Nanobody substitutions against a bacterial dioxygenase ferredoxin

The target is the ferredoxin subunit of 3-phenylpropionate/cinnamic acid dioxygenase.

Target sequence: MQLAAKLNDIPNWGKKVVELNGVQVVFVNVKGEIFACENECPHQGSPLNAGIVKDGPTLSCPRHGYKFNLRTGACIDYPEFLLKTYPVKIDGDDVYVELG

Starting nanobody, numbered sequentially: DVQLVESGGGLVQPGGSLRLSCAASGRTVSSYDMGWFRQAPGKEREFVVAITAVGSTIDAVSLEGRFTISRDNAKNTVYLQINSLRPEDTAVYYCASTKFRLSYGLEDEDNYAYWGQGTLVTVSS

All structures and effects on binding described here are computed predictions, not measurements.

1. Q: What does T52N/S56N/Y104R, spanning CDR2 and CDR3, do to the starting nanobody? A: Predicted affinity increases. Binder Thr52 only rests against target Glu33, whereas the Asn52 amide hydrogen-bonds to it, and Asn56 keeps the bond Ser56 makes there. Arg104 gives up the tyrosine's packing against target Met1 and Val88, stays on Pro87 and adds a hydrogen bond to Thr85. The added polar contacts may explain the gain, though no substitution can be credited alone. This variant becomes the parent.

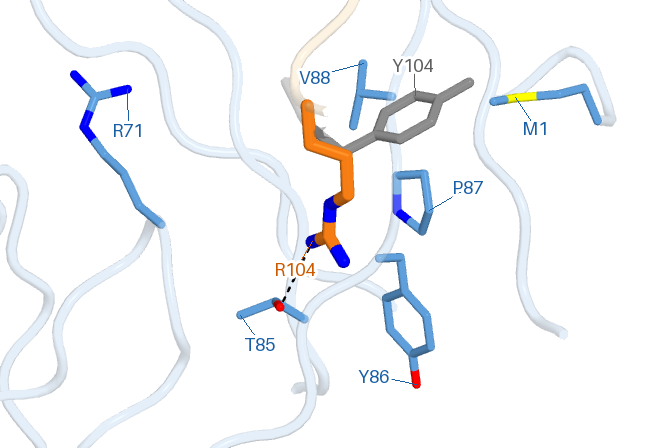
Y104R near target Met1, Thr85, Pro87 and Val88, with the old side chain gray, the new one orange and the target blue. The close-ups each come from a single predicted structure, whose polar contacts are dashed; the text follows the consensus of the predictions, so the two can differ.

2. Q: How does F100R/S103V in CDR3 compare with the parent? A: Predicted binding is greatly reduced, and the variant cannot be placed reliably on the target. In the parent, Phe100 lies against target Lys89 and Asp91, while Ser103 bonds to the backbone of target Val88 through both its hydroxyl and its own backbone. Valine has no hydroxyl and arginine no aromatic ring, so either loss could matter.

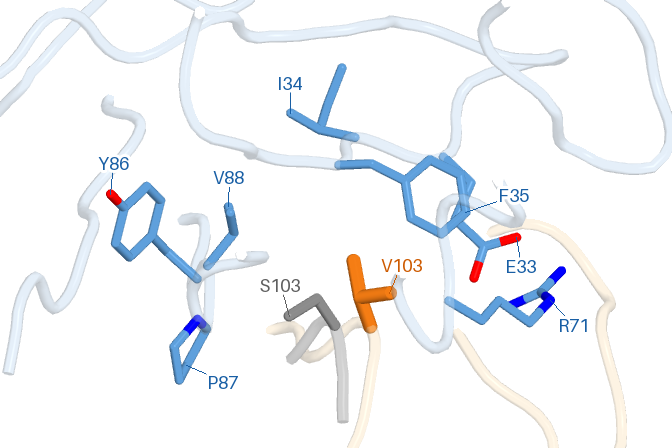
S103V overlaid on the parent's pose, near target Ile34, Pro87 and Val88.

3. Q: What follows from V54N/N56D in CDR2? A: Predicted affinity decreases sharply, with no dependable pose. The parent's Val54 packs against target Gly32 and Glu33, and its Asn56 bonds to Glu33. Aspartate would put a negative charge beside that glutamate, a plausible source of repulsion, while Asn54 makes a nonpolar contact polar.

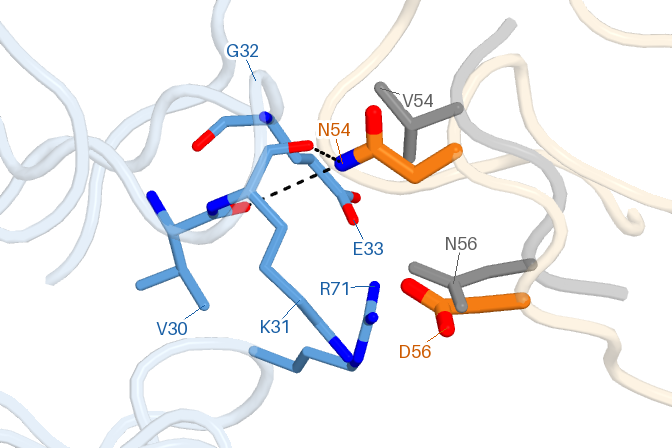
V54N/N56D beside target Gly32 and Glu33.

4. Q: How does V54L/F100L/R104Q fare? A: Predicted binding is much reduced, and the binding geometry is uncertain. Leucine adds bulk where the binder meets target Gly32 and Glu33, and replaces the flat ring against Lys89 and Asp91. Glutamine may be too short to keep the arginine's bond to target Thr85.

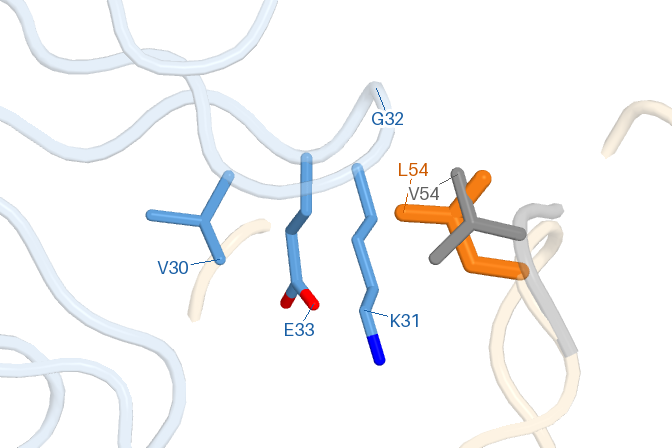
V54L with target Lys31, Gly32 and Glu33.

5. Q: What is the effect of F100Q/L102F/S103R, all in CDR3? A: There is a large decrease in predicted affinity, and no trustworthy complex emerges. The parent's Phe100 and Leu102 both touch target Lys89, and its Ser103 holds neighboring Val88. A long arginine may not fit where serine approaches this strand, but the three effects cannot be separated.

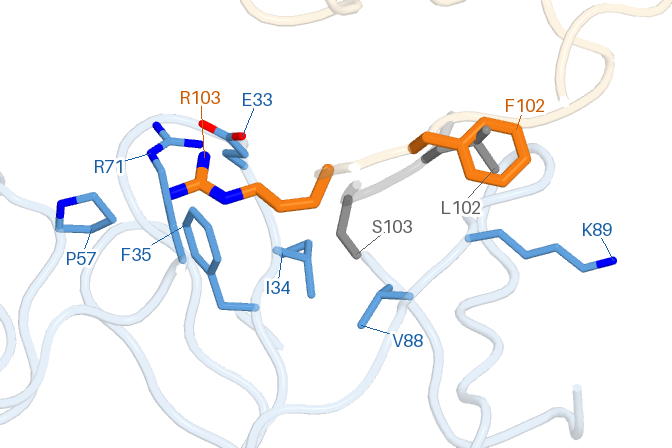
L102F/S103R superimposed on the parent's pose, with target Ile34, Val88 and Lys89.

6. Q: What happens with T28S/I58P, in CDR1 and CDR2? A: Predicted binding is improved. Binder Ile58 has no lasting contact with the target, but Pro58 packs against Arg71 in a target loop. Proline also restricts the backbone, which might steady CDR2. Binder residue 28 makes no consistent contact as threonine or serine, so the proline is the likelier contributor, though it is not tested alone. Both pass into the new parent.

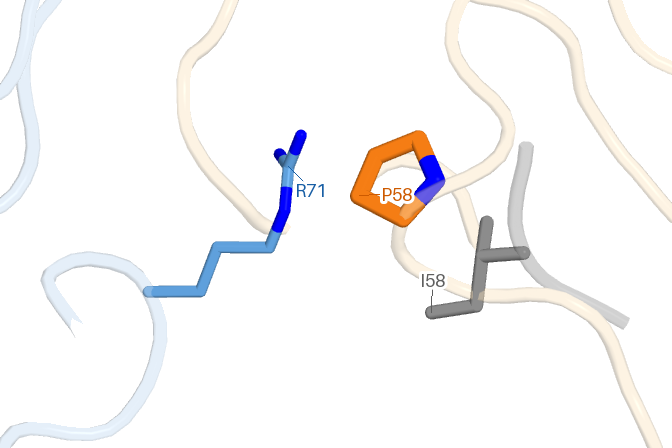
I58P beside target Arg71, with the earlier binder laid onto the new pose.

7. Q: Where does N56H/R104Q stand against this parent? A: Predicted affinity decreases. Binder His56 bonds to and packs against target Arg71, in place of the asparagine's bond to Glu33. Gln104 still touches target Pro87 but lacks the bond to Thr85. The new contacts apparently do not make up for those lost.

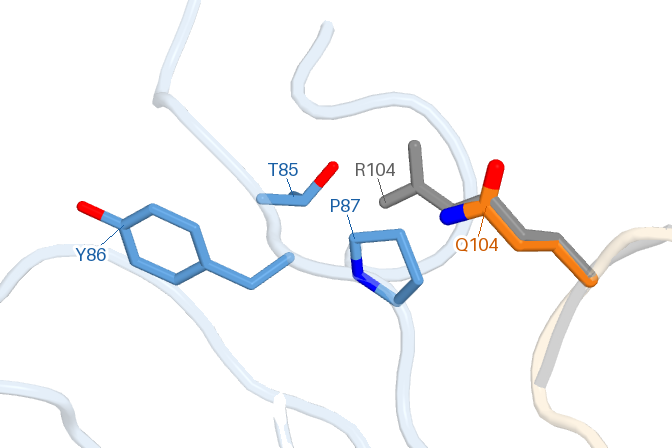
R104Q next to target Thr85, Tyr86 and Pro87.

8. Q: What if N52T/R104Y restores two starting residues? A: Predicted binding is strongly reduced. Binder Thr52 again touches target Glu33 without bonding to it, and Tyr104 trades the bond to target Thr85 for packing against Met1 and Val88, keeping Pro87. Taken together, these two positions seem better served by the hydrogen bonds than by broader packing.

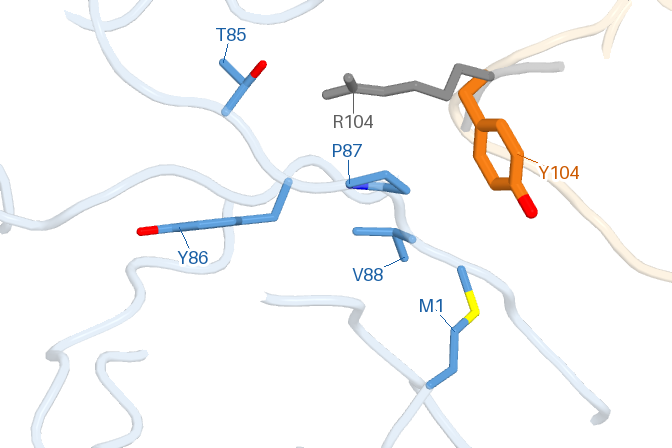
R104Y among target Met1, Thr85, Pro87 and Val88.

9. Q: How does the binder respond to F100H/L102P? A: Its predicted affinity decreases steeply, and its placement becomes unreliable. Both of the parent's hydrophobic side chains against target Lys89 are replaced. Histidine is more polar than phenylalanine, and proline could distort the backbone between binder Arg101 and Ser103, which pair with the target strand.

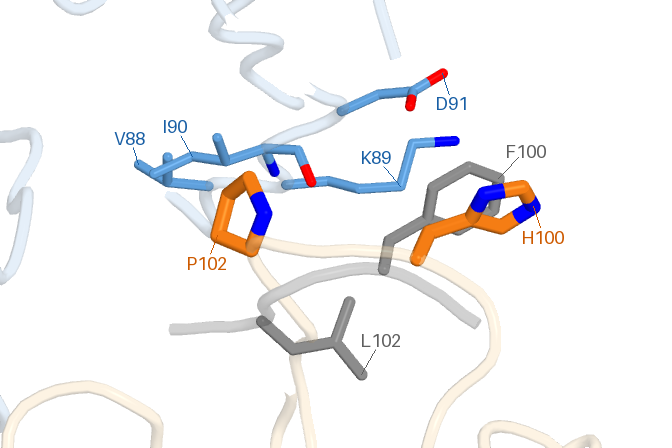
F100H/L102P overlaid on the parent's pose, along target Val88 to Asp91.

10. Q: What comes of N52Y/P58G/R104L? A: Predicted binding is heavily reduced, leaving no credible pose. In the parent, these positions engage target Glu33, Arg71 and Thr85, respectively. Tyrosine is much bulkier than asparagine, glycine lacks proline's ring and rigidity, and a leucine side chain cannot hydrogen-bond, so all three contacts may suffer.

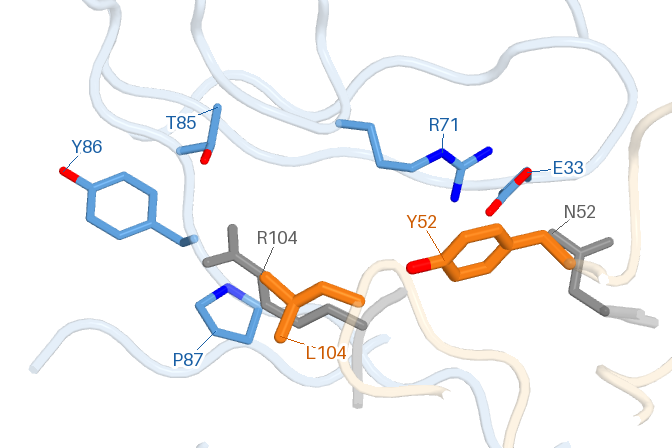
N52Y/R104L with target Glu33, Arg71, Thr85 and Pro87.

11. Q: What does V54Y/L102Q do? A: Predicted affinity decreases greatly. Binder Tyr54 keeps the valine's packing and adds a hydrogen bond to the backbone of target Gly32, while Gln102, like leucine, touches target Lys89. Elsewhere, binder Arg104 gains a bond to the target's Thr85 backbone and contact with Tyr86. However, binder Arg101 loses its bond to target Gly32, and Ser103 its packing against target Val88. Tyrosine may displace the arginine from Gly32, a reminder that new contacts can cost existing ones.

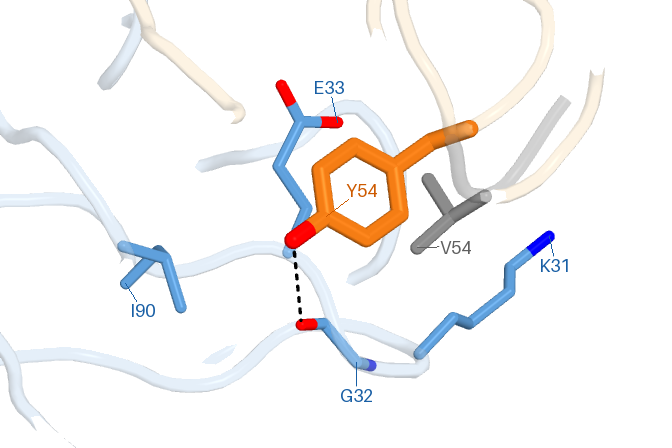
V54Y near target Gly32, Glu33 and Ile90.

12. Q: How does R101D/S103V/R104Y in CDR3 turn out? A: Predicted binding is severely reduced, with no clear docking arrangement. The parent's Arg101 reaches the backbone of target Gly32 and also packs and pairs backbones with Ile90. Aspartate is short and cannot donate the bond to Gly32. Losing the side chains that bond to target Val88 and Thr85 probably adds to the cost.

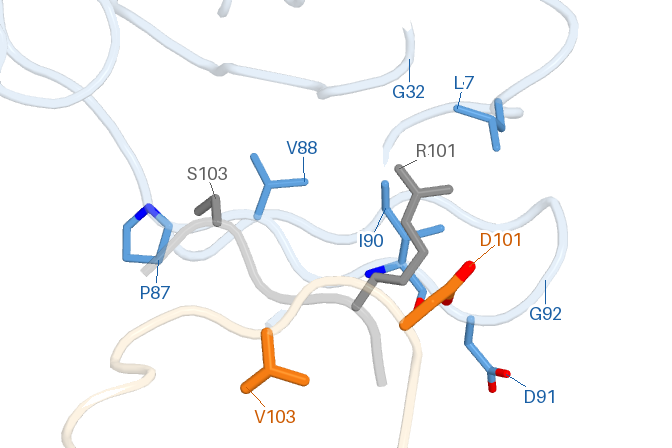
R101D/S103V laid onto the parent's pose, near target Gly32, Val88 and Ile90.

13. Q: What about the adjacent pair S103Y/R104L? A: Predicted affinity decreases markedly, and the complex is too uncertain to read new contacts from. Tyrosine retains a hydroxyl, but probably holds it too far out to replace serine's bond to target Val88. Leucine has no donor to replace arginine's bond to target Thr85.

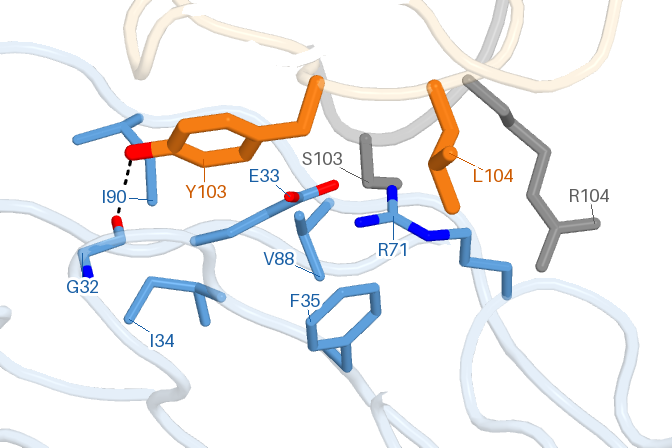
S103Y/R104L with target Ile34, Arg71 and Val88.

14. Q: What results from V54I/F100R/S103N? A: Predicted binding is reduced by a wide margin, without a reliable pose. Isoleucine and asparagine enlarge the binder side chains that sit against target Gly32 and Val88, respectively. Arginine swaps the phenylalanine ring for a positive charge near target Lys89 and Asp91. Crowding or lost packing could be responsible.

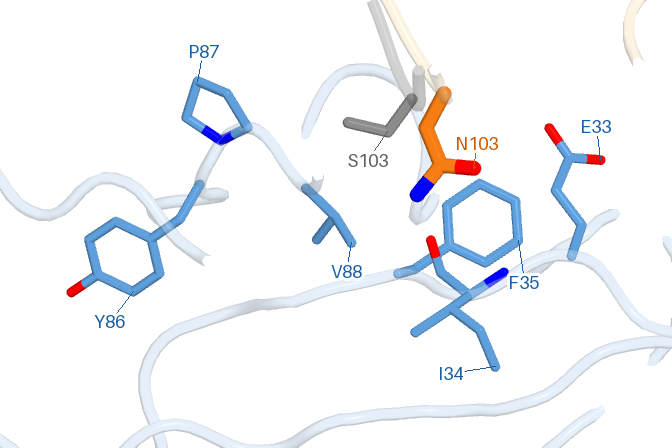
S103N superimposed on the parent's pose, beside target Ile34, Pro87 and Val88.

15. Q: How does N56G/R104E compare with the parent? A: A large decrease in predicted affinity follows. Binder Gly56 has no side chain to bond with target Glu33 and makes no stable contact. Glu104 stays against target Pro87 but loses the bond to Thr85. As in variant 7, giving up both bonds appears costly, and here the charge reversal or glycine's flexibility may add to it.

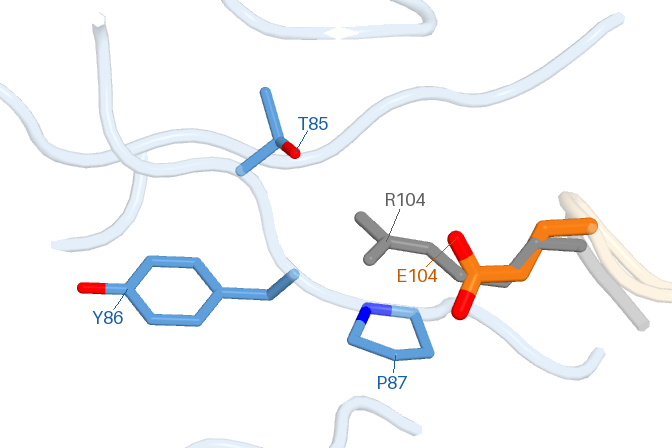
R104E beside target Thr85, Tyr86 and Pro87.

16. Q: What is the outcome of L102E/S103V? A: Predicted binding is sharply reduced, and the binder has no well-defined position. Glutamate might in principle pair with target Lys89, where the parent's leucine packs, but no benefit is evident. Valine again removes the hydroxyl that bonds to target Val88, so the glutamate cannot be judged alone.

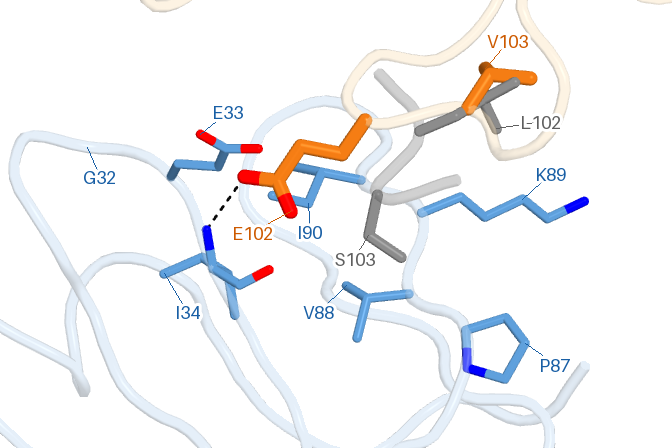
L102E/S103V along target Val88, Lys89 and Ile90.

17. Q: How does P58R/F100L fare? A: Predicted affinity decreases drastically, and the pose is in doubt. Arginine would bring a like charge toward target Arg71, where the parent's proline packs. Leucine remains hydrophobic but may cover target Lys89 and Asp91 less well than the phenylalanine ring.

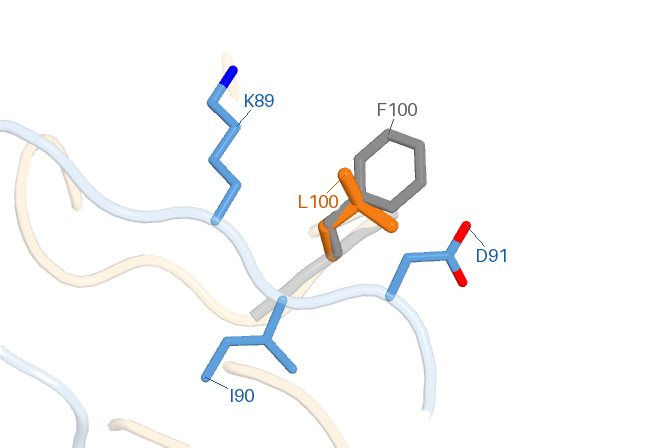
F100L near target Lys89, Ile90 and Asp91.

18. Q: What happens with L102W/D110S in CDR3? A: Predicted affinity increases. Binder Trp102 keeps the leucine's contact with target Lys89 and also reaches Met1, plausibly because its broad ring can span both side chains. Binder residue 110 has no persistent contact before or after, although removing its charge could act indirectly. Both substitutions are kept.

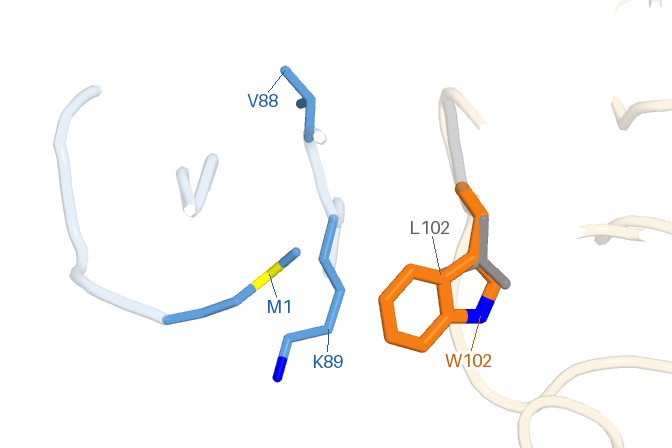
L102W with target Met1, Val88 and Lys89.

The best design overall is variant 18, which carries T28S/T52N/S56N/I58P/L102W/Y104R/D110S. Its predicted binding is greatly improved over the start, and its interface is modelled with confidence.

Final sequence: DVQLVESGGGLVQPGGSLRLSCAASGRSVSSYDMGWFRQAPGKEREFVVAINAVGNTPDAVSLEGRFTISRDNAKNTVYLQINSLRPEDTAVYYCASTKFRWSRGLEDESNYAYWGQGTLVTVSS

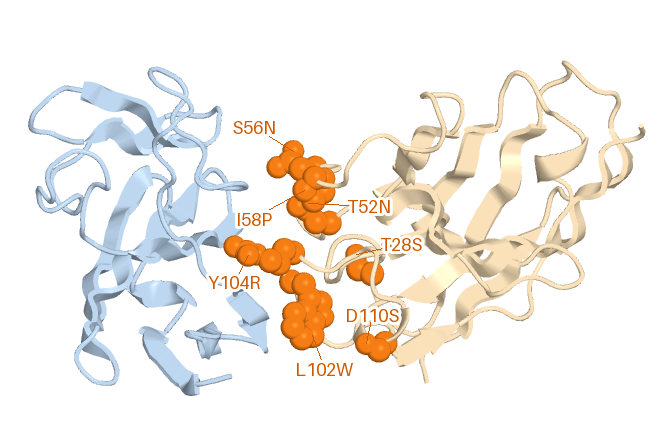
The whole final complex, with the target pale blue, the binder pale orange and side chains that differ from the start as orange spheres.

The predictions favor a binder whose CDR3 lies along the target strand from Val88 to Asp91. Binder Arg101 and Ser103 pair backbones with target Ile90 and Val88, while the long arginine reaches Gly32 and the small serine hydroxyl bonds to Val88. Aromatic side chains suit binder positions 100 and 102, covering target Lys89 and extending to Asp91 and Met1. Position 104 favors a long hydrogen-bond donor, arginine, against target Thr85 and Pro87. In CDR2, the preference is for neutral amides at 52 and 56 to bond with target Glu33, a compact valine at 54, and proline at 58 against target Arg71.

The predictions disfavor variants with acidic residues at binder positions 56, 101, 102 or 104, larger side chains at 54 or 103, or a replacement for Phe100. Because every variant combines substitutions, these preferences are inferred from combinations, and none is established for a single position alone.